Designing a minibinder against GDP-mannose pyrophosphatase

The binder covers a patch of GDP-mannose pyrophosphatase made up of several strands, their neighboring loops and a short helix, where hydrophobic side chains lie among charged ones. The binder itself is a helical protein of 82 residues. Every complex described here is a computed model, and every binding outcome is a prediction drawn from those models, not a measurement.

Target sequence: MDTIRHPGAAAIVPLLEDRHVVMIRQYRHAIGEFLLEIPAGTLDKGETALECARRELVEEVGYEASKFRKIGEIVPVPGYSNERIHIFLATGLKLSRQDLNQDEVLEIELLPLSTALDMVRQREIYDAKTIAGLFLASKVLNVKG

Starting binder sequence: SVRRLMALAVAVGERPGPEAAEEFRRLFRRLQRRLSLADRLAIHDLYFRLRQEYRARHGRPPDPEARSRLMGEAIREFMRQQ

Predicted structure:
Amino acid sequence: MDTIRHPGAAAIVPLLEDRHVVMIRQYRHAIGEFLLEIPAGTLDKGETALECARRELVEEVGYEASKFRKIGEIVPVPGYSNERIHIFLATGLKLSRQDLNQDEVLEIELLPLSTALDMVRQREIYDAKTIAGLFLASKVLNVKG
Amino acid sequence: SVRRLMALAVAVGERPGPEAAEEFRRLFRRLQRRLSLADRLAIHDLYFRLRQEYRARHGRPPDPEARSRLMGEAIREFMRQQ
Repeated sequence: MDTIRHPGAAAIVPLLEDRHVVMIRQYRHAIGEFLLEIPAGTLDKGETALECARRELVEEVGYEASKFRKIGEIVPVPGYSNERIHIFLATGLKLSRQDLNQDEVLEIELLPLSTALDMVRQREIYDAKTIAGLFLASKVLNVKG
Repeated sequence: SVRRLMALAVAVGERPGPEAAEEFRRLFRRLQRRLSLADRLAIHDLYFRLRQEYRARHGRPPDPEARSRLMGEAIREFMRQQ
């Protein structure tokens, strides 16, 4: 059975002050539902995963970040595709001047990381890359001590 | 004005049906572009409190129409606190 070739993707856990994350509510035709997700997008030709993460953060939620940290990588659907999703934690967020020229910023929800993790446990968040990103971010942020 | 847009979003969020919910989502995207980060955080904190209460009362999370209504209620509460 043939698999679908995919150029790869980057996903971003955008962290605001007070440990709030920037998430998007996106309609997914294959599911027939709006899903609560972290921002993500497909790599453009010649683009690194980091360049993609930086670009997609601006395009989808209208923020720039001063720091990106790669926190993981997943293979979401190995039975159907060779897609890899590179997952970054982004901090030092500020509104991007570039988003002032775009009407396509997605529907945004701002919530504490702890609330987002509770929503995963309560089966209100069930997008695979989002679950992975939220828990990877939680682990990175809680490692000290 | 931002306050006028907030009032419109509240009114649309109270209307039943999927068309009203879709219109609310469009209005809320417009509103978020004009709100300060502090105001967006305050509205969302109110919304997630309301969402938690809804879930406790109904035993399930809100569907899309209920989400729009709850966000509208959060905006209304935010406006009252100004």

Each round makes one or more substitutions in the current lead, initially the starting binder, and compares the variant with it.

Round 1 puts phenylalanine in place of Arg67, and predicted affinity is much lower. From helix 4, the arginine lies against the target's Arg25 despite their shared positive charge. Phenylalanine keeps that contact without the repulsion, but the binder shifts and its Arg40 leaves the target's Leu110. Arginine may help to position the binder, though the contacts do not fully explain the loss.

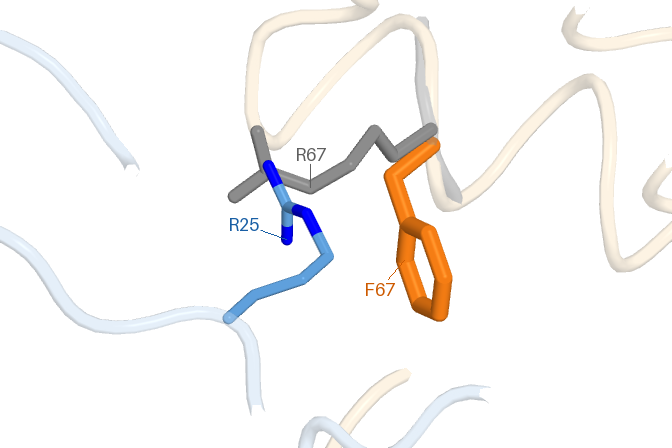
Phenylalanine in place of Arg67 beside the target's Arg25, with the old binder laid onto the new pose, the old side chain gray, the new one orange and target residues blue. Dashes in these pictures mark polar contacts in a single prediction; the text counts only contacts that most of the models share.

Round 2 tries threonine in place of Leu41 and tyrosine in place of Arg55. Predicted binding is greatly reduced, and the model finds no reliable placement. Both sit in helix 3, where Leu41 rests on the target's His20 and Leu110, and Arg55 forms a salt bridge with the target's Glu124. Losing either hydrophobic bulk or the charge pair could be responsible.

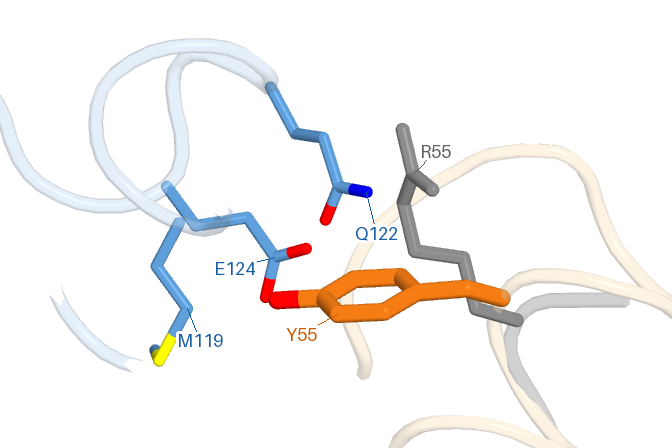
Tyrosine in place of Arg55, overlaid on the lead's pose near the target's Met119, Gln122 and Glu124.

With leucine in place of Phe28 and phenylalanine in place of His44, round 3 is computed to be highly unfavorable. The variant has no dependable pose. Phe28, in helix 2, only grazes the target, whereas His44, in helix 3, hydrogen-bonds to the backbone of the target's Ile108 and lies against its Glu109 and Leu110. Phenylalanine cannot make that bond, which makes it the likelier cause.

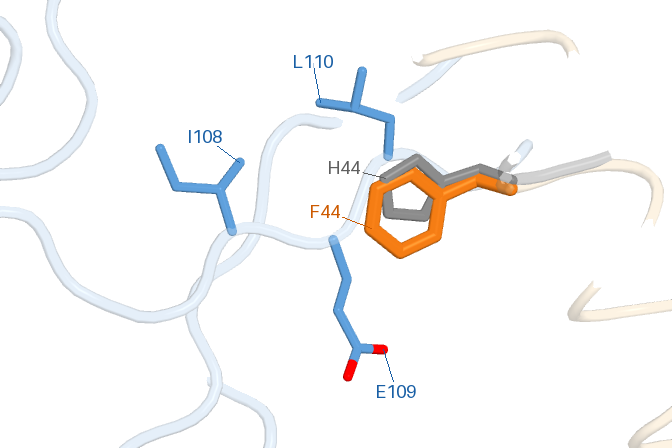
Phenylalanine in place of His44, with the target's Ile108, Glu109 and Leu110.

Round 4 introduces isoleucine in place of both His44 and Arg67. Predicted affinity is far lower, and how the variant would sit is uncertain. Isoleucine offers neither the histidine's hydrogen bond nor the arginine's reach and charge, and the two effects cannot be separated.

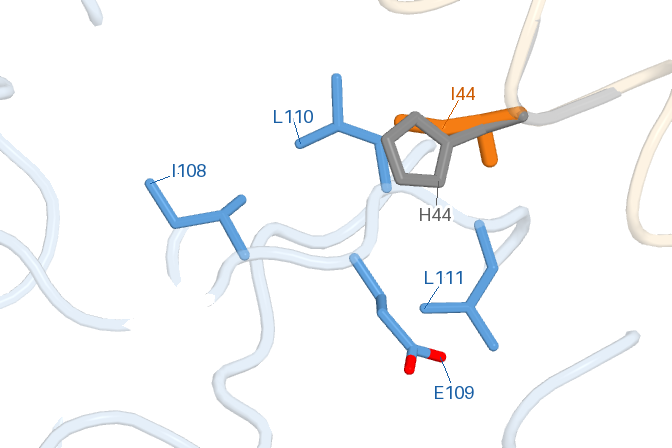
Isoleucine in place of His44, overlaid on the lead's pose beside target residues Ile108 to Leu111.

Round 5 puts glutamate in place of Pro64, and predicted binding is improved. The proline, in helix 4, has no lasting contact with the target. Glutamate forms a salt bridge with the target's Arg25 and leans on its Phe34, plausibly offsetting the positive charge gathered there. The binder's Arg67 also pairs with the target's Glu107, and its Gln32 gains a hydrogen bond to the backbone of the target's Leu106. This variant becomes the current lead.

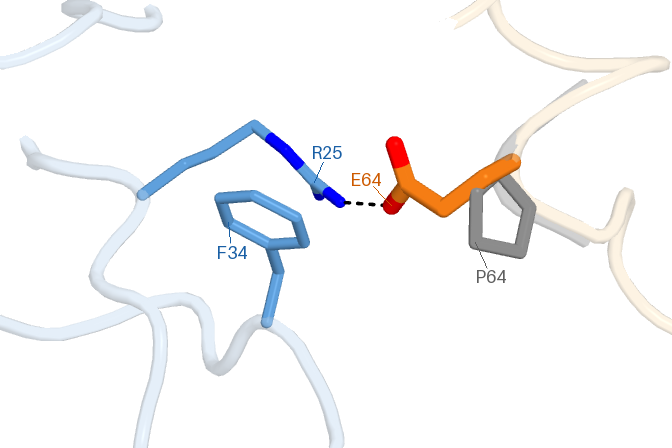
Glutamate in place of Pro64, with the target's Arg25 and Phe34.

For glutamate in place of both Gln32 and Arg67, in round 6, predicted affinity is much lower. No trustworthy pose emerges. Gln32, in helix 2, hydrogen-bonds to the target's backbone at Leu106 and Ile108, and glutamate lacks its amide donor. Reversing the charge at position 67 would also turn salt bridges with the target's Glu107 and Glu109 into repulsion.

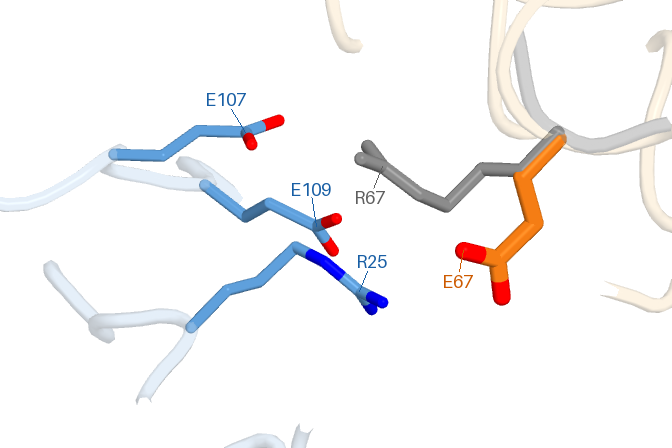
Glutamate in place of Arg67, overlaid on the lead's pose with the target's Arg25, Glu107 and Glu109.

Round 7 combines arginine in place of Phe28, tyrosine in place of His44, asparagine in place of Asp45 and tyrosine in place of Arg51. The set is computed to be strongly unfavorable and leaves the pose unresolved. It disturbs much of helix 3 at once: the backbone bond from His44, the hydrogen bond from Asp45 to the target's His20, and the salt bridge from Arg51 to the target's Glu124. No single substitution can be blamed.

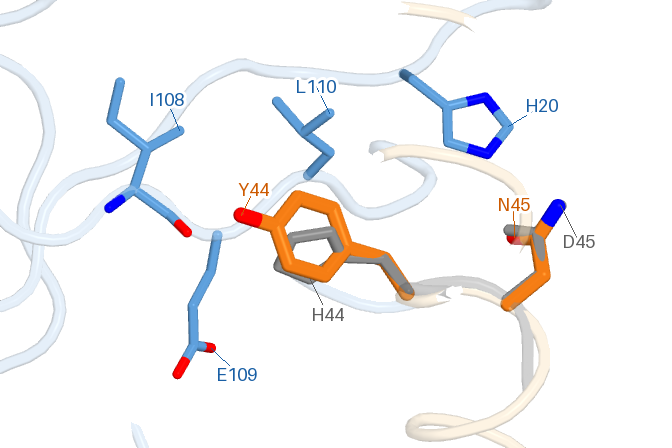
Tyrosine in place of His44 and asparagine in place of Asp45, overlaid on the lead's pose near the target's His20 and Ile108 to Leu110.

In round 8, phenylalanine in place of Arg29 leaves predicted binding sharply reduced. From helix 2, the arginine lies along the target's Leu106 and Glu107, while the ring goes to the target's Leu100 and Val105. The binder's Phe28 and Gln32 also lose contacts with this stretch. A bulky, nonpolar ring may fit poorly against this acidic loop, although that is only an inference.

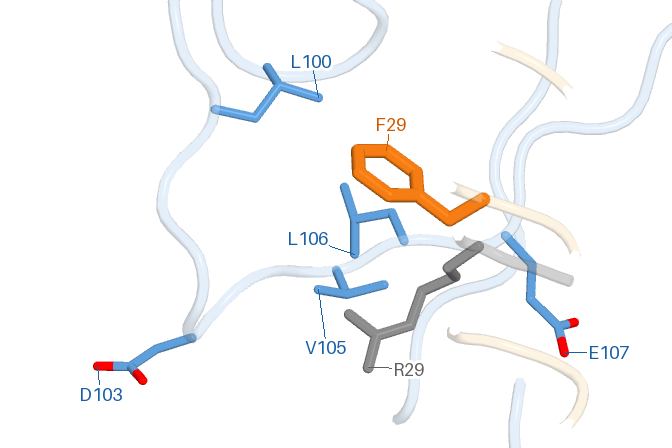
Phenylalanine in place of Arg29, with the target's Leu100, Asp103 and Val105 to Glu107.

Round 9 tests proline in place of His44, and predicted affinity is far lower. The model cannot settle on a binding position. Proline removes the hydrogen bond to the target's Ile108 and probably also distorts helix 3, so the loss need not reflect the bond alone.

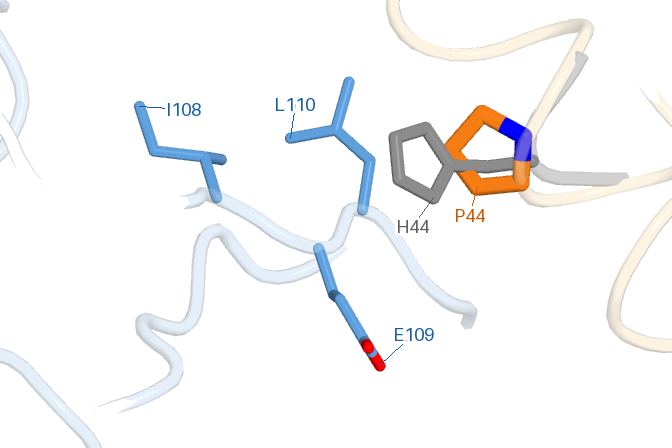
Proline in place of His44, overlaid on the lead's pose beside the target's Ile108, Glu109 and Leu110.

Round 10 pairs isoleucine in place of Leu41 with lysine in place of Met71. Predicted affinity is higher. Isoleucine stays against the target's His20 but gives up Leu110. Met71, in helix 4, has no consistent partner, whereas lysine forms salt bridges with the target's Glu107 and Glu109. That charge match is the likelier source of the gain, though it is not tested alone. The binder's Glu64 loses its salt bridge and Arg67 its link to the target's Glu107, so neither appears essential. Both substitutions pass into the current lead.

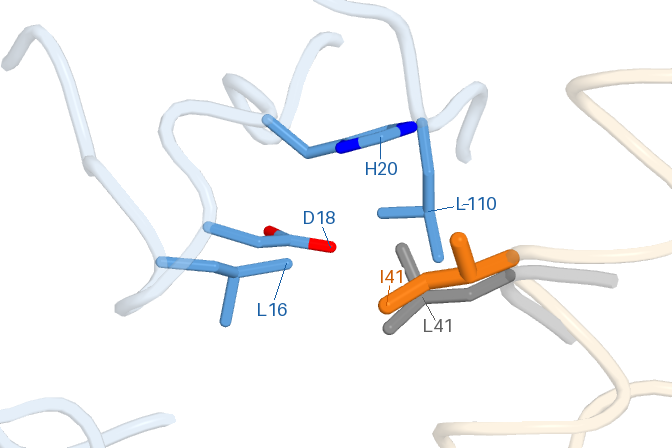
Isoleucine in place of Leu41, with the target's Leu16, Asp18, His20 and Leu110.

Round 11 brings alanine in place of Glu19, isoleucine in place of Leu37, proline in place of Ala38 and tyrosine in place of Arg51. Together they are computed to be favorable. At the start of helix 3, Leu37 touches the target's Leu16, and isoleucine extends this hydrophobic contact to Tyr63 and Leu95. Tyr51 trades the salt bridge with the target's Glu124 for a hydrogen bond, rests on the target's Met119 and removes a positive charge from near the target's Arg25. Positions 19 and 38 have no regular target contact before or after. The credit cannot be divided, and all four are carried into the current lead.

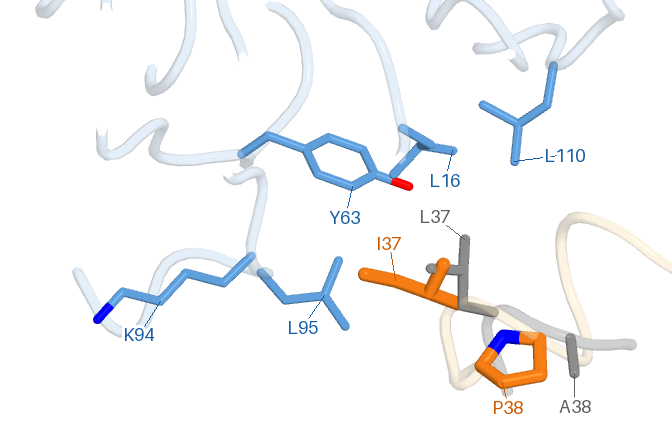
Isoleucine in place of Leu37 and proline in place of Ala38, with the target's Leu16, Tyr63, Lys94, Leu95 and Leu110.

Round 12 uses phenylalanine in place of the binder's Arg25, isoleucine in place of Arg40, leucine in place of His44 and histidine in place of Tyr47. Predicted binding is heavily reduced, with no credible pose. In the lead, the binder's Arg25 lies on the target's Phe34 and Glu107, while Tyr47 only brushes the surface. The nonpolar replacements for Arg40 and His44 cannot hydrogen-bond to the target's Tyr63 and Ile108, which may contribute.

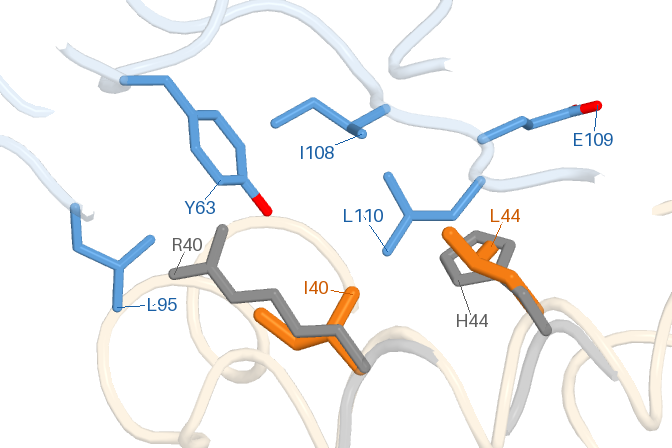
Leucine in place of His44 and isoleucine in place of Arg40, overlaid on the lead's pose with the target's Tyr63, Leu95 and Ile108 to Leu110.

With asparagine in place of Arg40 and phenylalanine in place of His44, in round 13, predicted affinity is lower. The shorter asparagine loses the target's Tyr63 and Leu95 and scarcely reaches its Leu110. Phenylalanine still lies on the target's Glu109 and Leu110, without the backbone bond. The modeled complex can therefore survive without His44, but the lost hydrogen bonds plausibly carry a cost.

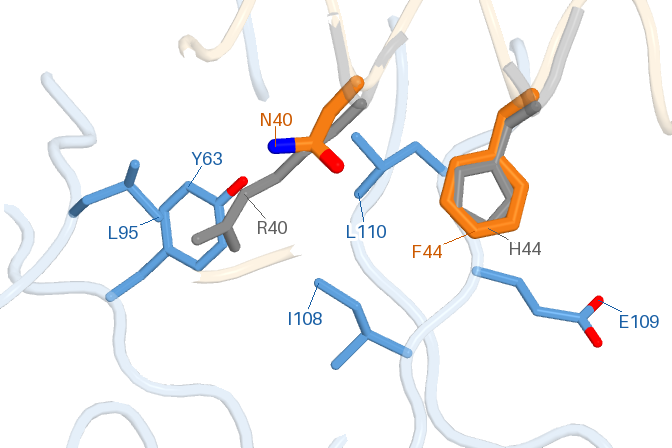
Phenylalanine in place of His44 and asparagine in place of Arg40, with the target's Tyr63, Leu95 and Ile108 to Leu110.

Round 14 has tyrosine in place of the binder's Arg25, histidine in place of Arg29, glutamine in place of Ile41 and asparagine in place of Glu64. It is computed to be very unfavorable, and the binder's position is undetermined. Glutamine puts a polar group where isoleucine meets the target's Leu16 and His20, and both replaced arginines lie against the target's Glu107. Either kind of change could matter.

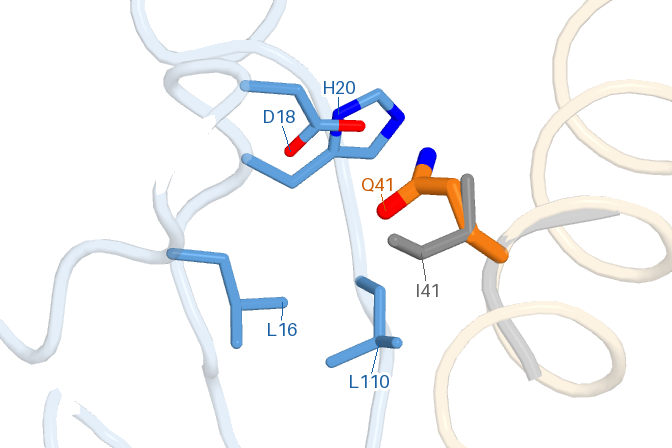
Glutamine in place of Ile41, overlaid on the lead's pose near the target's Leu16, Asp18, His20 and Leu110.

Round 15 places lysine in place of Phe28, isoleucine in place of Arg40, arginine in place of Tyr51 and asparagine in place of Pro61. Predicted binding is reduced. Lysine gains a salt bridge with the target's Glu107 and a backbone bond to its Ile108, and Asn61 keeps the proline's contact with the target's Glu124. However, Ile40 trades the target's Tyr63 and Leu95 for Leu110, and Arg51 leaves the target's Met119 and brings positive charge back near its Arg25. These changes may outweigh the new bonds.

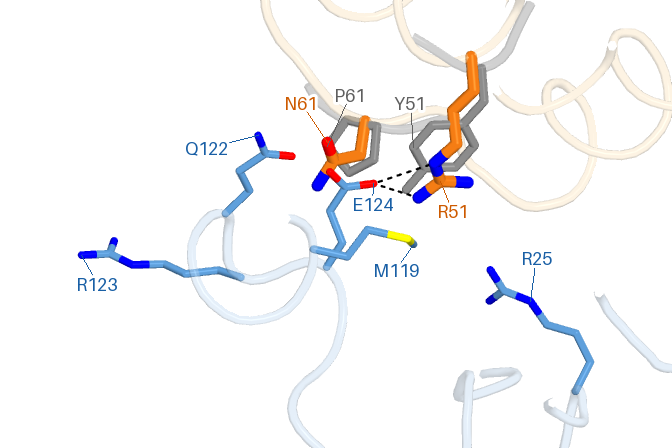
Arginine in place of Tyr51 and asparagine in place of Pro61, with the target's Arg25, Met119 and Gln122 to Glu124.

Round 16 tries histidine in place of Arg29 alone, and predicted binding is essentially unchanged, so the current lead stays. Histidine moves from the target's Leu106 and Glu107 to Val105, and the binder's Phe28 and Gln32 lose some packing. Similar losses accompany phenylalanine in round 8, so they cannot by themselves explain that result. Histidine's smaller, more polar ring may simply be easier to accommodate.

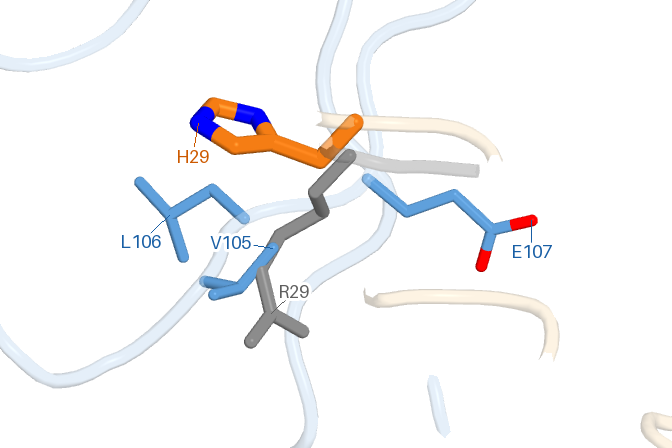
Histidine in place of Arg29, with the target's Val105, Leu106 and Glu107.

In round 17, leucine in place of His44, methionine in place of Tyr51, tryptophan in place of Glu64 and aspartate in place of Arg67 give a much lower predicted affinity. The pose is unreliable. The side chains that hydrogen-bond to the target's Ile108 and Glu124 are gone, and positions 64 and 67 change in size and charge near the target's Phe34 and Arg25. Their separate effects are unknown.

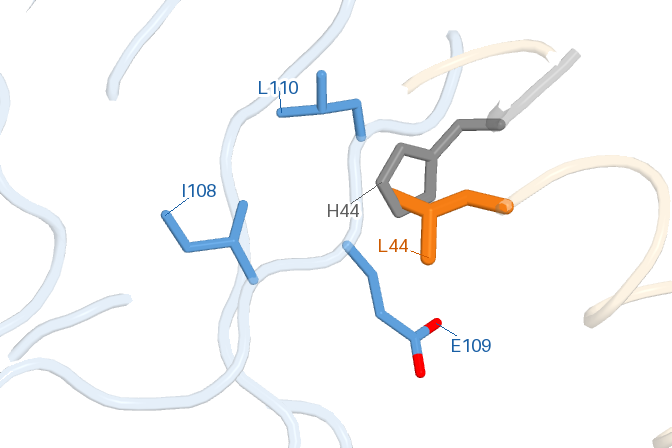
Leucine in place of His44, with the target's Ile108, Glu109 and Leu110.

Round 18 combines valine in place of Phe28, lysine in place of Gln52, asparagine in place of Arg67 and valine in place of Lys71. Predicted binding is greatly reduced, and no convincing complex forms in the model. Gln52 hardly reaches the target, but the other replacements shorten side chains at the interface. Helix 4 also loses the positive charges nearest the target's Glu107 and Glu109, a plausible contributor.

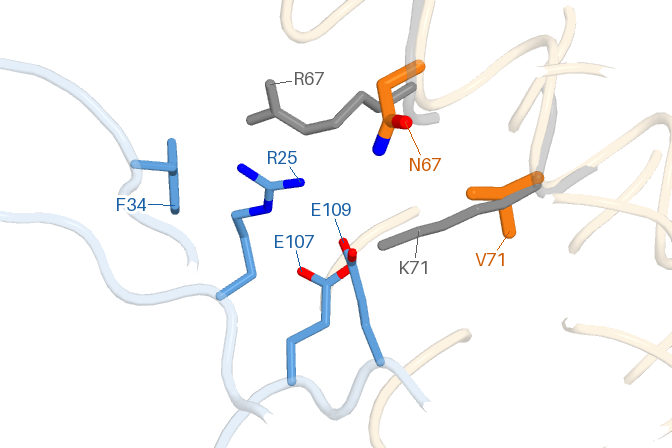
Asparagine in place of Arg67 and valine in place of Lys71, overlaid on the lead's pose with the target's Arg25, Phe34, Glu107 and Glu109.

The best design is the lead from round 11, which carries Ala19, Ile37, Pro38, Ile41, Tyr51, Glu64 and Lys71. Its predicted affinity is far higher than that of the starting binder, and its interface is modeled with confidence.

Final binder sequence: SVRRLMALAVAVGERPGPAAAEEFRRLFRRLQRRLSIPDRIAIHDLYFRLYQEYRARHGRPPDEEARSRLKGEAIREFMRQQ

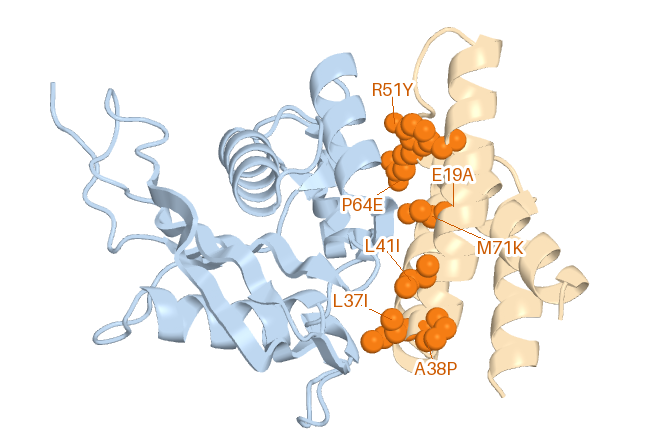
The whole final complex, with the target pale blue, the binder pale orange and the side chains that differ from the start as orange spheres.

The predictions favor a binder that hydrogen-bonds to the target's backbone at Ile108 through His44 and Gln32, and sets positive charge, as Lys71 does, against the target's Glu107 and Glu109. Along helix 3, they favor aliphatic side chains at positions 37 and 41 around the target's Leu16, with Arg40 reaching its Tyr63 and Asp45 its His20. Further along, the binder's aromatic Phe48 and Tyr51 cover the target's Met119, and Arg55 pairs with the target's Asp118 and Glu124. In helix 4, glutamate is preferred to proline at position 64, near the target's Arg25 and Phe34.

The models argue against replacing the binder's His44, Arg67 or Arg40, making position 41 polar, or putting phenylalanine at position 29, where histidine is tolerated. Much of this evidence comes from combined substitutions, so it is firmest for the changes tested alone at positions 29, 44, 64 and 67.